# Side-chain replacements in a nanobody designed against a Deinococcus DUF2171 protein

The target is a DUF2171 domain-containing protein from Deinococcus, and the sequence used here may be a single domain of it.

Target sequence: MTYSDNDPHPDVQPGMEVVCSDSYVHGHVISTSGPYLQTTDPDGRAHHLPLSAVSHVDSQVHLNMTHQELINAL

The binder is a nanobody (VHH) of 118 residues.

Starting design: QVQLVESGGGLVQAGGSLRLSCAASGSTSNVYLMGWYRQAPGKERELVAAIVIKNGETYYADSVKGRFTISRDNAKNTVYLQMNSLKPEDTAVYYCAAYARGYSGAYWGQGTQVTVSS

The predicted pose of the binder on its target:
Amino acid sequence: MTYSDNDPHPDVQPGMEVVCSDSYVHGHVISTSGPYLQTTDPDGRAHHLPLSAVSHVDSQVHLNMTHQELINAL
Amino acid sequence: QVQLVESGGGLVQAGGSLRLSCAASGSTSNVYLMGWYRQAPGKERELVAAIVIKNGETYYADSVKGRFTISRDNAKNTVYLQMNSLKPEDTAVYYCAAYARGYSGAYWGQGTQVTVSS
Repeated sequence: MTYSDNDPHPDVQPGMEVVCSDSYVHGHVISTSGPYLQTTDPDGRAHHLPLSAVSHVDSQVHLNMTHQELINAL
Repeated sequence: QVQLVESGGGLVQAGGSLRLSCAASGSTSNVYLMGWYRQAPGKERELVAAIVIKNGETYYADSVKGRFTISRDNAKNTVYLQMNSLKPEDTAVYYCAAYARGYSGAYWGQGTQVTVSS
């Protein structure tokens, strides 16, 4: 299940830290918009990620890809 | 710890303007983004505008583009939100936010009420 409406999509909130599957800290959530999560990193780069890239949410938003996979997909 | 103090909210008629201020104090050297979020009754908190500290790049919600302007005073760790052409739909509590390296959440201000009457 890639990004279908059947995927679990935990409640993502602005300000949550976003981490990759290899524990790399990507940055923080700016907002959500439709099927997308908007993030920013400390270097000031903003990214639009599909919500299907979210693996799970606890105190942080966990992505289903490593840092390198994220760079390659951006 | 970062403390955020907001000011400038109030009651204004539609078509009017307000300017919000947010002063950051404390351990601010790791703050990389400051911004404004708003929350109206029964709605989720949403981005209004944000500014990147390092390079001054700005982000706006589509609903405020062309009407609101975020800016900052580099010397004082203060960001401003100039709100022009206000609409009743802009009525909300406006929160200042700061994102910092090494902190897993955001720092939030106490919020300031903006009420736009028709």

The site is built from strands, including target residues G15 to E17, G27 to S31, T40 and A46, and from loops that supply P14, P42 and D43. The nanobody meets it with all three complementarity-determining regions (CDRs) and part of its framework. Numbering is sequential along each chain and follows no antibody scheme.

Every structure and binding outcome here is computed from a model, not measured. Each step makes one or more replacements in the template, meaning the best design so far, and is judged against it.

## Step 1: Y32->V, Y99->A and Y103->R

In CDR1, Y32 hydrogen-bonds to target H28 and rests against H28, D41 and P42. In CDR3, Y99 bonds to the backbone of target G15 and V29 and also touches H28 and T40, while the backbone of Y103 bonds to target H28.

The modelled interface after these replacements is plausibly as stable as before, and the template stays. A99 still meets target H28, but V32 and R103 only graze the target. Binder N55 gains a bond to the backbone of target G44 as binder Y59 loses its own. Gains and losses may cancel, but the replacements cannot be judged separately.

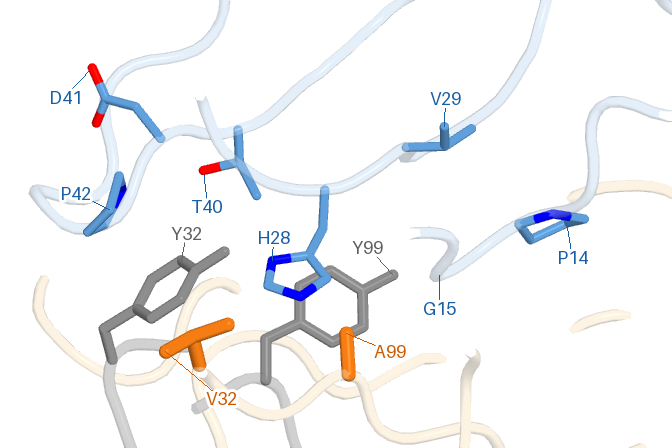
Y99->A and Y32->V near target G15, H28 and P42, with old side chains in gray, new ones in orange and target residues in blue. Only one of the repeated predictions is pictured each time, with dashes for its possible hydrogen bonds; a bond that most other predictions lack is treated as absent in the text.

## Step 2: Y32->Q, Y59->R and G105->S

Besides the contacts of Y32 around target H28, this step involves Y59 in CDR2, which bonds to the backbone of target G44 and touches A46, and G105 in CDR3, whose backbone bonds to target H28.

What these replacements produce is much weaker predicted binding, so the template is kept. The model finds no reliable placement for the nanobody. All three CDRs change together, and no single replacement can be blamed.

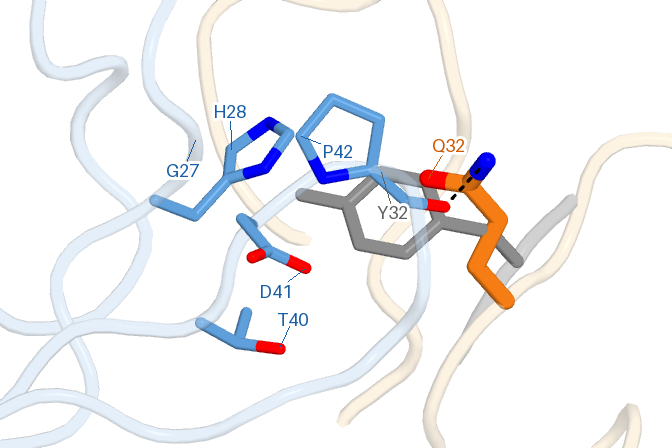
Y32->Q beside target H28, D41 and P42.

## Step 3: Y32->E

Only Y32 changes, exchanging the ring that lies against target H28, D41 and P42 for a carboxylate.

Under Y32->E, the interface is expected to become far weaker, and the template stands. No dependable pose emerges. Glutamate lacks the flat surface of tyrosine, and its charge may be unwelcome near target D41.

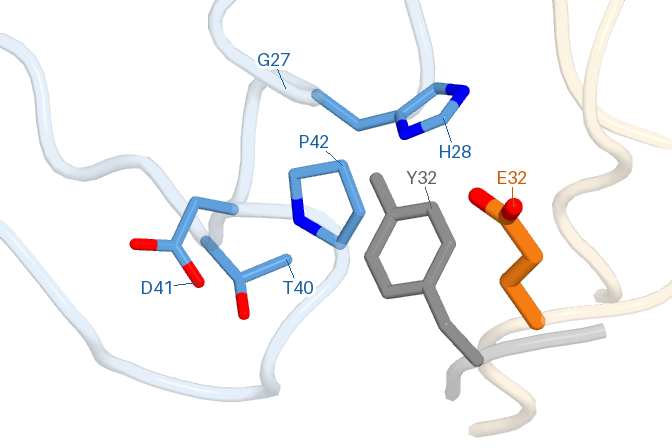
Y32->E near target H28, D41 and P42.

## Step 4: Y32->P, L33->V and Y99->W

Y32 and Y99 both contact target H28, and L33 in CDR1 leans on target T40.

The modelled interface after this combination is much less stable, with no trustworthy pose, and the variant is dropped. Proline could distort CDR1 and tryptophan could crowd the strands, but the step cannot distinguish these possibilities.

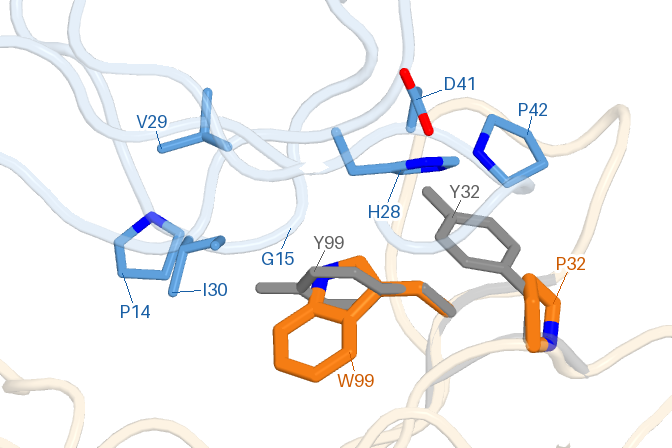
Y99->W and Y32->P, overlaid on the template's pose near target G15, H28 and P42.

## Step 5: Y103->T

Y103 bonds to target H28 through its backbone.

What Y103->T produces is essentially unaltered predicted binding, and the template remains. T103 keeps that bond, which suggests that the ring matters little. Elsewhere, binder R101 gains a bond to the backbone of target P42, while the salt bridge from binder K54 to target D43 is lost.

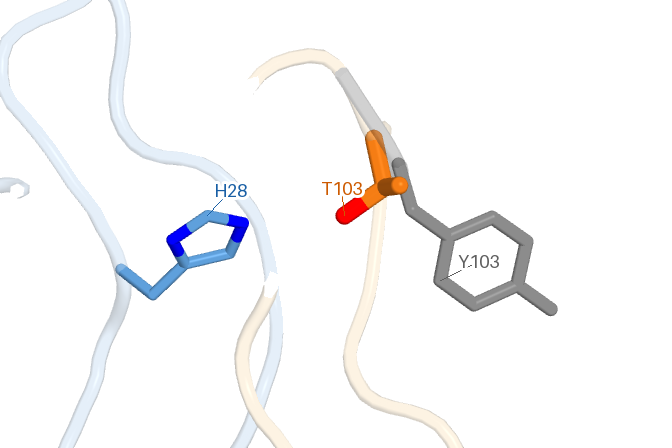
Y103->T next to target H28.

## Step 6: E57->Q, Y59->F and S104->K

In CDR2, E57 only brushes target G44, while Y59 bonds to the G44 backbone and touches target A46. In CDR3, S104 lies against target E17, and their backbones share a hydrogen bond.

Under these replacements, the interface is predicted to become much stronger, and all three enter the template. F59 spreads across target I30, Q38, T40 and A46. K104 keeps the backbone bond and reaches target Q60, Q57 remains peripheral, and binder N55 gains a bond to the backbone of target D43. The broader burial of the ring is a likely contributor, although this step alone cannot assign credit.

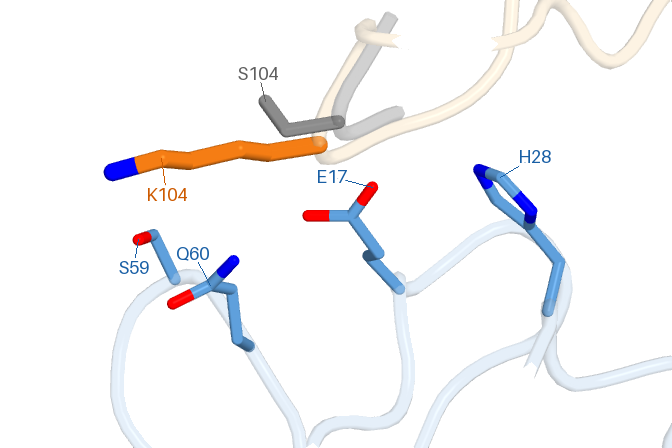
S104->K among target E17, S59 and Q60.

## Step 7: F59->Y

This replacement returns a hydroxyl to the ring covering target I30, Q38, T40 and A46.

The modelled interface after F59->Y is far less stable, so F59 stays. Y59 retains only target A46, binder N55 loses its bond to target D43, and binder Y32 and L33 take up contact with target T40. Because Q57 and K104 are still present, the comparison shows that phenylalanine matters in this template, probably because the hydroxyl finds no suitable partner when the ring sits over target I30 and T40.

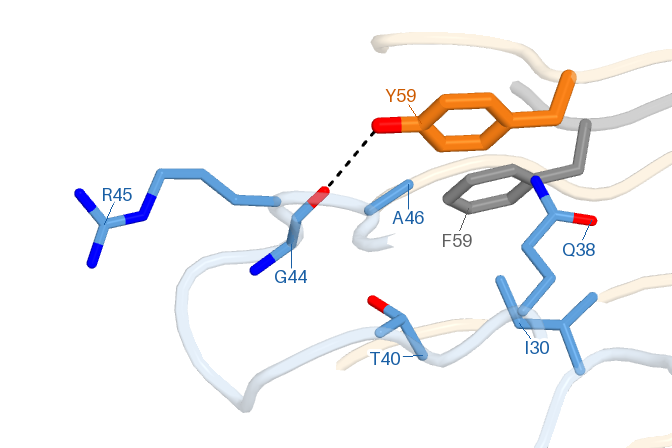
F59->Y near target I30, T40, G44 and A46.

## Step 8: F59->E

The ring of F59, lying over target I30, Q38, T40 and A46, gives way to an acidic side chain.

What F59->E produces is much weaker predicted binding, and the template is unchanged. E59 makes no lasting contact, and binder N55 again loses its bond. A carboxylate is costly to strip of water, and this largely nonpolar patch probably offers little in return.

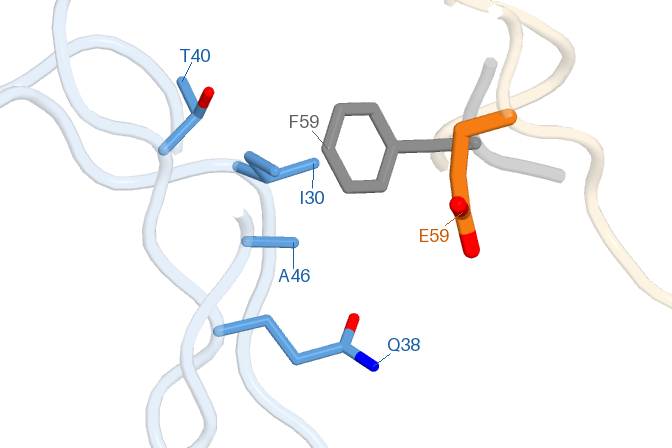
F59->E facing target I30, Q38, T40 and A46.

## Step 9: Y32->W

The tyrosine that bonds to target H28 and rests on D41 and P42 becomes a larger aromatic residue.

Under Y32->W, the interface is expected to become much weaker, and Y32 is retained. The model settles on no credible arrangement. Aromatic character alone seems insufficient, perhaps because the indole is too wide or cannot reproduce the hydrogen bond.

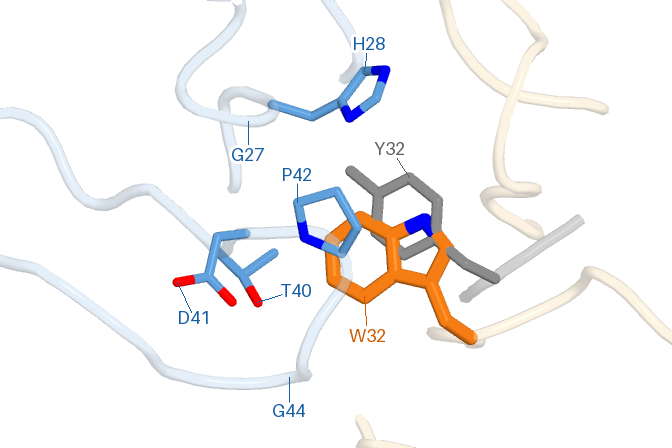
Y32->W beside target H28, D41 and P42.

## Step 10: N55->G

N55 in CDR2 hydrogen-bonds to the backbone of target D43.

The modelled interface after N55->G is much less stable, and the template stays. G55 has no persistent contact, the salt bridge between binder K54 and target D43 disappears, and binder F59 leaves target Q38 and T40. The amide may therefore hold CDR2 in position for its neighbours, while glycine may also loosen the loop.

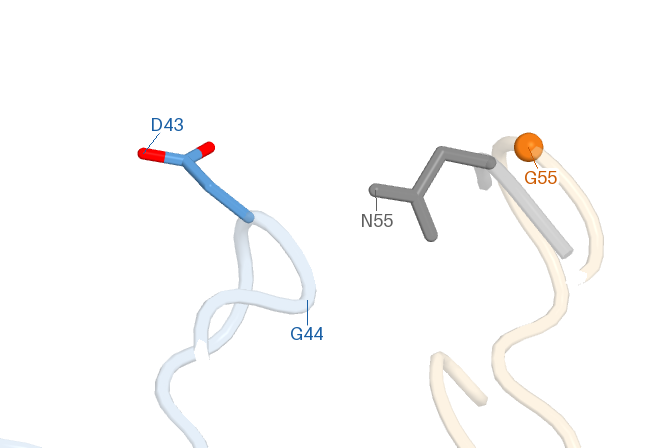
N55->G near target D43 and G44.

## Step 11: G105->L

In the present template, G105 makes only glancing contact with target G15 and H28.

What G105->L produces is far weaker predicted binding, with no reliable pose, so glycine is kept. There may be no room for a side chain here, or the loop may need backbone angles that favor glycine.

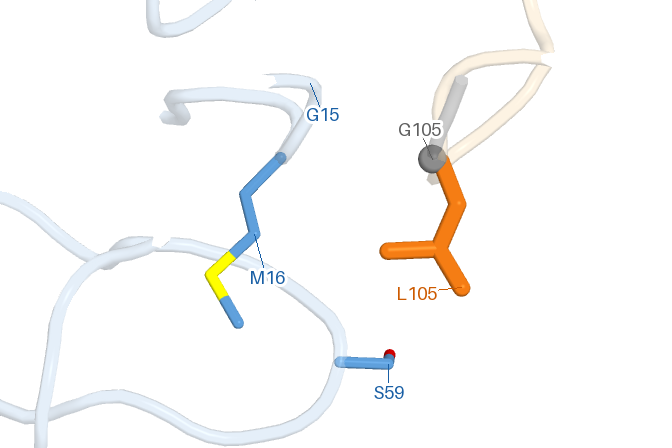
G105->L near target G15, M16 and S59.

## Step 12: Y32->V

The replacement from step 1 is now made alone, removing the ring that meets target H28, D41 and P42.

Under Y32->V, the interface is predicted to become much weaker, and the template holds. V32 only grazes target P42, binder N55 loses its bond, and binder F59 slips off target Q38 and T40. Valine seems too short to fill this site. Its tolerance in step 1 may reflect compensation by the accompanying replacements, or the different template.

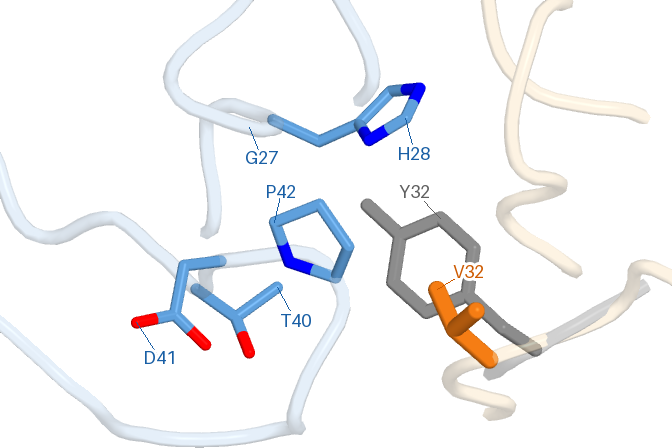
Y32->V near target H28, D41 and P42.

## Step 13: F59->N

A small, neutral amide takes the place of the ring on target I30, Q38, T40 and A46.

The modelled interface after F59->N is far less stable, and F59 remains. N59 just skims target I30 and Q38, and the bond from binder N55 is lost once more. Since a neutral residue also fares poorly, the loss of ring surface probably matters apart from any charge.

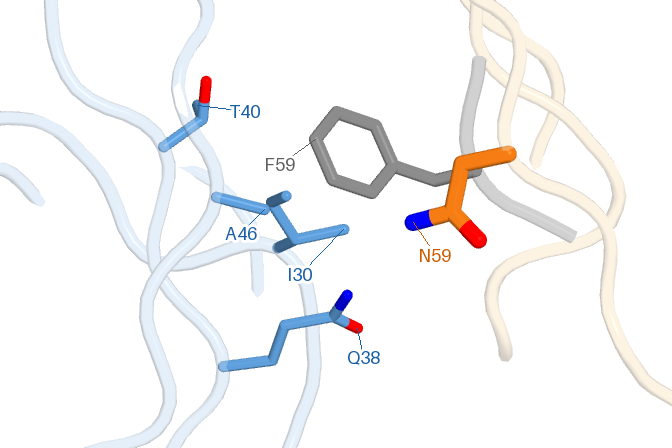
F59->N facing target I30, Q38, T40 and A46.

## Step 14: Y99->I

Y99 bonds to the backbone of target G15 and V29 and lies against G15 and H28.

What Y99->I produces is tighter predicted binding, and I99 joins the template. Isoleucine gives up the hydrogen bonds but still touches target G15 and H28. Binder Q57 now rests on target G44 and bonds to its backbone, although binder L47 leaves target I30 and binder F59 leaves target Q38. A more compact side chain may let the nanobody seat better, a reading compatible with the alanine and tryptophan variants, though neither isolates this position.

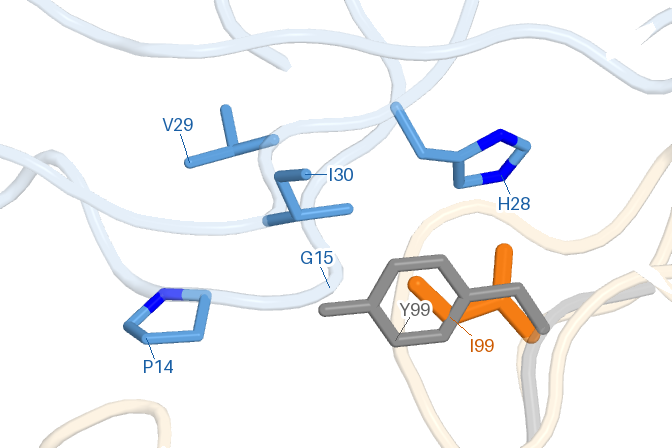
Y99->I among target G15, H28 and V29.

## Step 15: F59->Y

The hydroxyl is added again, now with I99 present and F59 covering target I30, T40 and A46.

Under F59->Y, the interface is expected to become neither stronger nor weaker, so the template keeps F59. Unlike in step 7, tyrosine preserves the packing and bonds to target T40 and the backbone of G44, while binder Q57 loses its hold on target G44. The hydroxyl seems acceptable when the ring stays in place and polar partners are within reach.

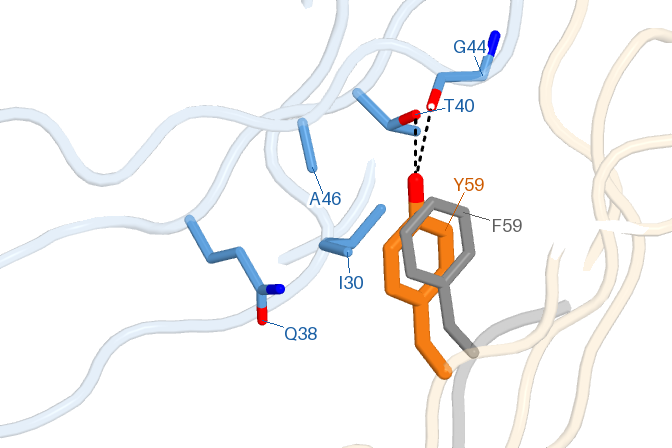
F59->Y near target I30, T40, G44 and A46.

## Step 16: L33->Y

L33 now has only marginal contact with target I30 and T40.

The modelled interface after L33->Y is plausibly as stable as before, and L33 stays. Y33 sits against both target residues, but binder Q57 loses its contacts with target G44. The added packing may simply offset that loss.

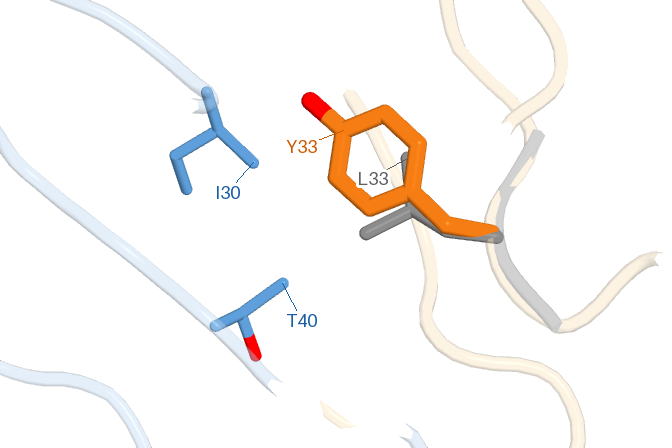
L33->Y beside target I30 and T40.

## Step 17: A106->D

A106 in CDR3 lightly touches target G15.

What A106->D produces is much weaker predicted binding, and the variant is set aside. No convincing pose is found. Aspartate may bring an unpaired charge too close to the target backbone, although the slight original contact cannot establish this.

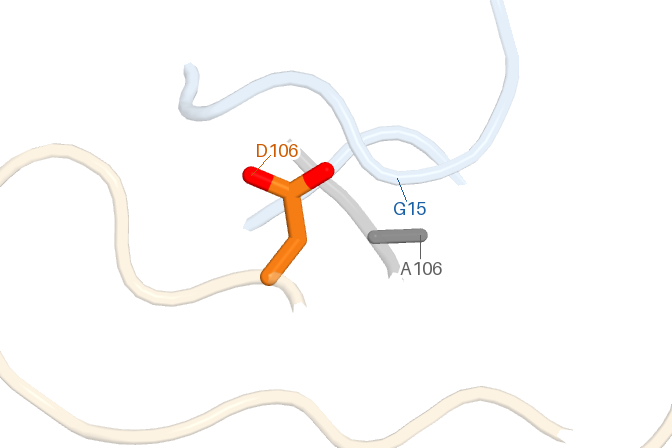
A106->D next to target G15.

## Step 18: K104->S

K104 shares a backbone hydrogen bond with target E17 and reaches Q60. The replacement restores the starting residue.

Under K104->S, the interface is predicted to become stronger, and S104 is carried into the template. Serine rests against target E17 and bonds to the backbone of target E17 and S59, while binder G105 gains a backbone bond with target G15. A short polar side chain apparently lets CDR3 lie closer to the strand. This also suggests that lysine was not the source of the gain in step 6.

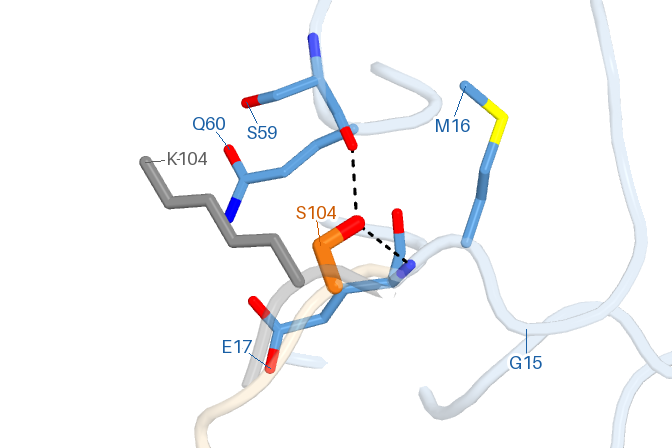
K104->S among target G15, E17, S59 and Q60.

## Step 19: S104->L

S104 touches target E17 and bonds to the backbone of target E17 and S59.

The modelled interface after S104->L is much less stable, so serine stays. L104 touches target E17 and Q60 and has a backbone bond with E17, but the bond to target S59 is gone, as is that between binder G105 and target G15. Leucine has no hydroxyl and, like lysine, may hold the loop away from the strand.

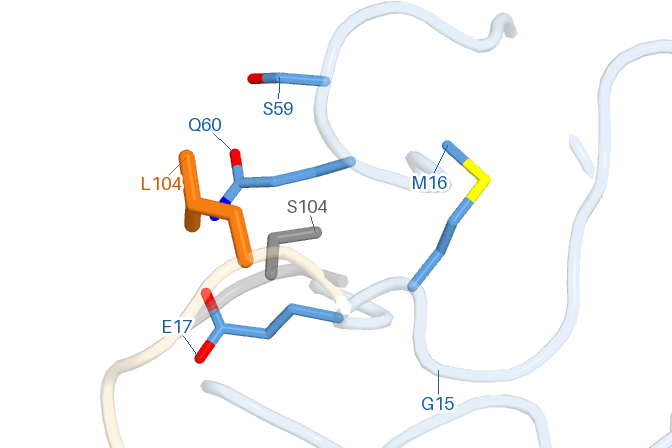
S104->L near target G15, E17, S59 and Q60.

## The resulting design

The best design overall is the template from step 18. It carries E57->Q, Y59->F and Y99->I, has a confidently modelled interface, and is predicted to bind far better than the starting design.

Final sequence: QVQLVESGGGLVQAGGSLRLSCAASGSTSNVYLMGWYRQAPGKERELVAAIVIKNGQTFYADSVKGRFTISRDNAKNTVYLQMNSLKPEDTAVYYCAAIARGYSGAYWGQGTQVTVSS

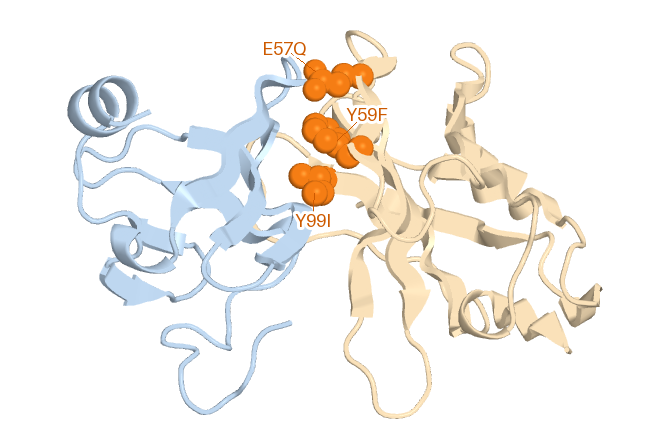
The whole final complex, with the target in pale blue, the binder in pale orange and the side chains that differ from the start as orange spheres.

## What this target wants from a binder

The predictions favor tyrosine at binder position 32, bonding to target H28 and resting on D41 and P42, and an aromatic ring at binder position 59 over target I30, T40 and A46. Phenylalanine is the safer ring there, since tyrosine matches it only in the template containing I99. Nearby, the amide of binder N55 holds the backbone of target D43, supported by the salt bridge from binder K54. Binder Q57 bonds to target G44, though its contribution is never isolated.

In CDR3, the predictions favor a close approach to the target strands, with compact, nonpolar isoleucine at position 99, small, polar serine at 104 and glycine at 105. Framework residues Y37 and W108 rest against target P14 but are untested, while binder positions 33 and 103 each tolerate a substitution without predicted gain.

The predictions argue against glutamate, valine or tryptophan at binder position 32, glutamate or asparagine at 59, glycine at 55, long side chains at 104, leucine at 105 and aspartate at 106.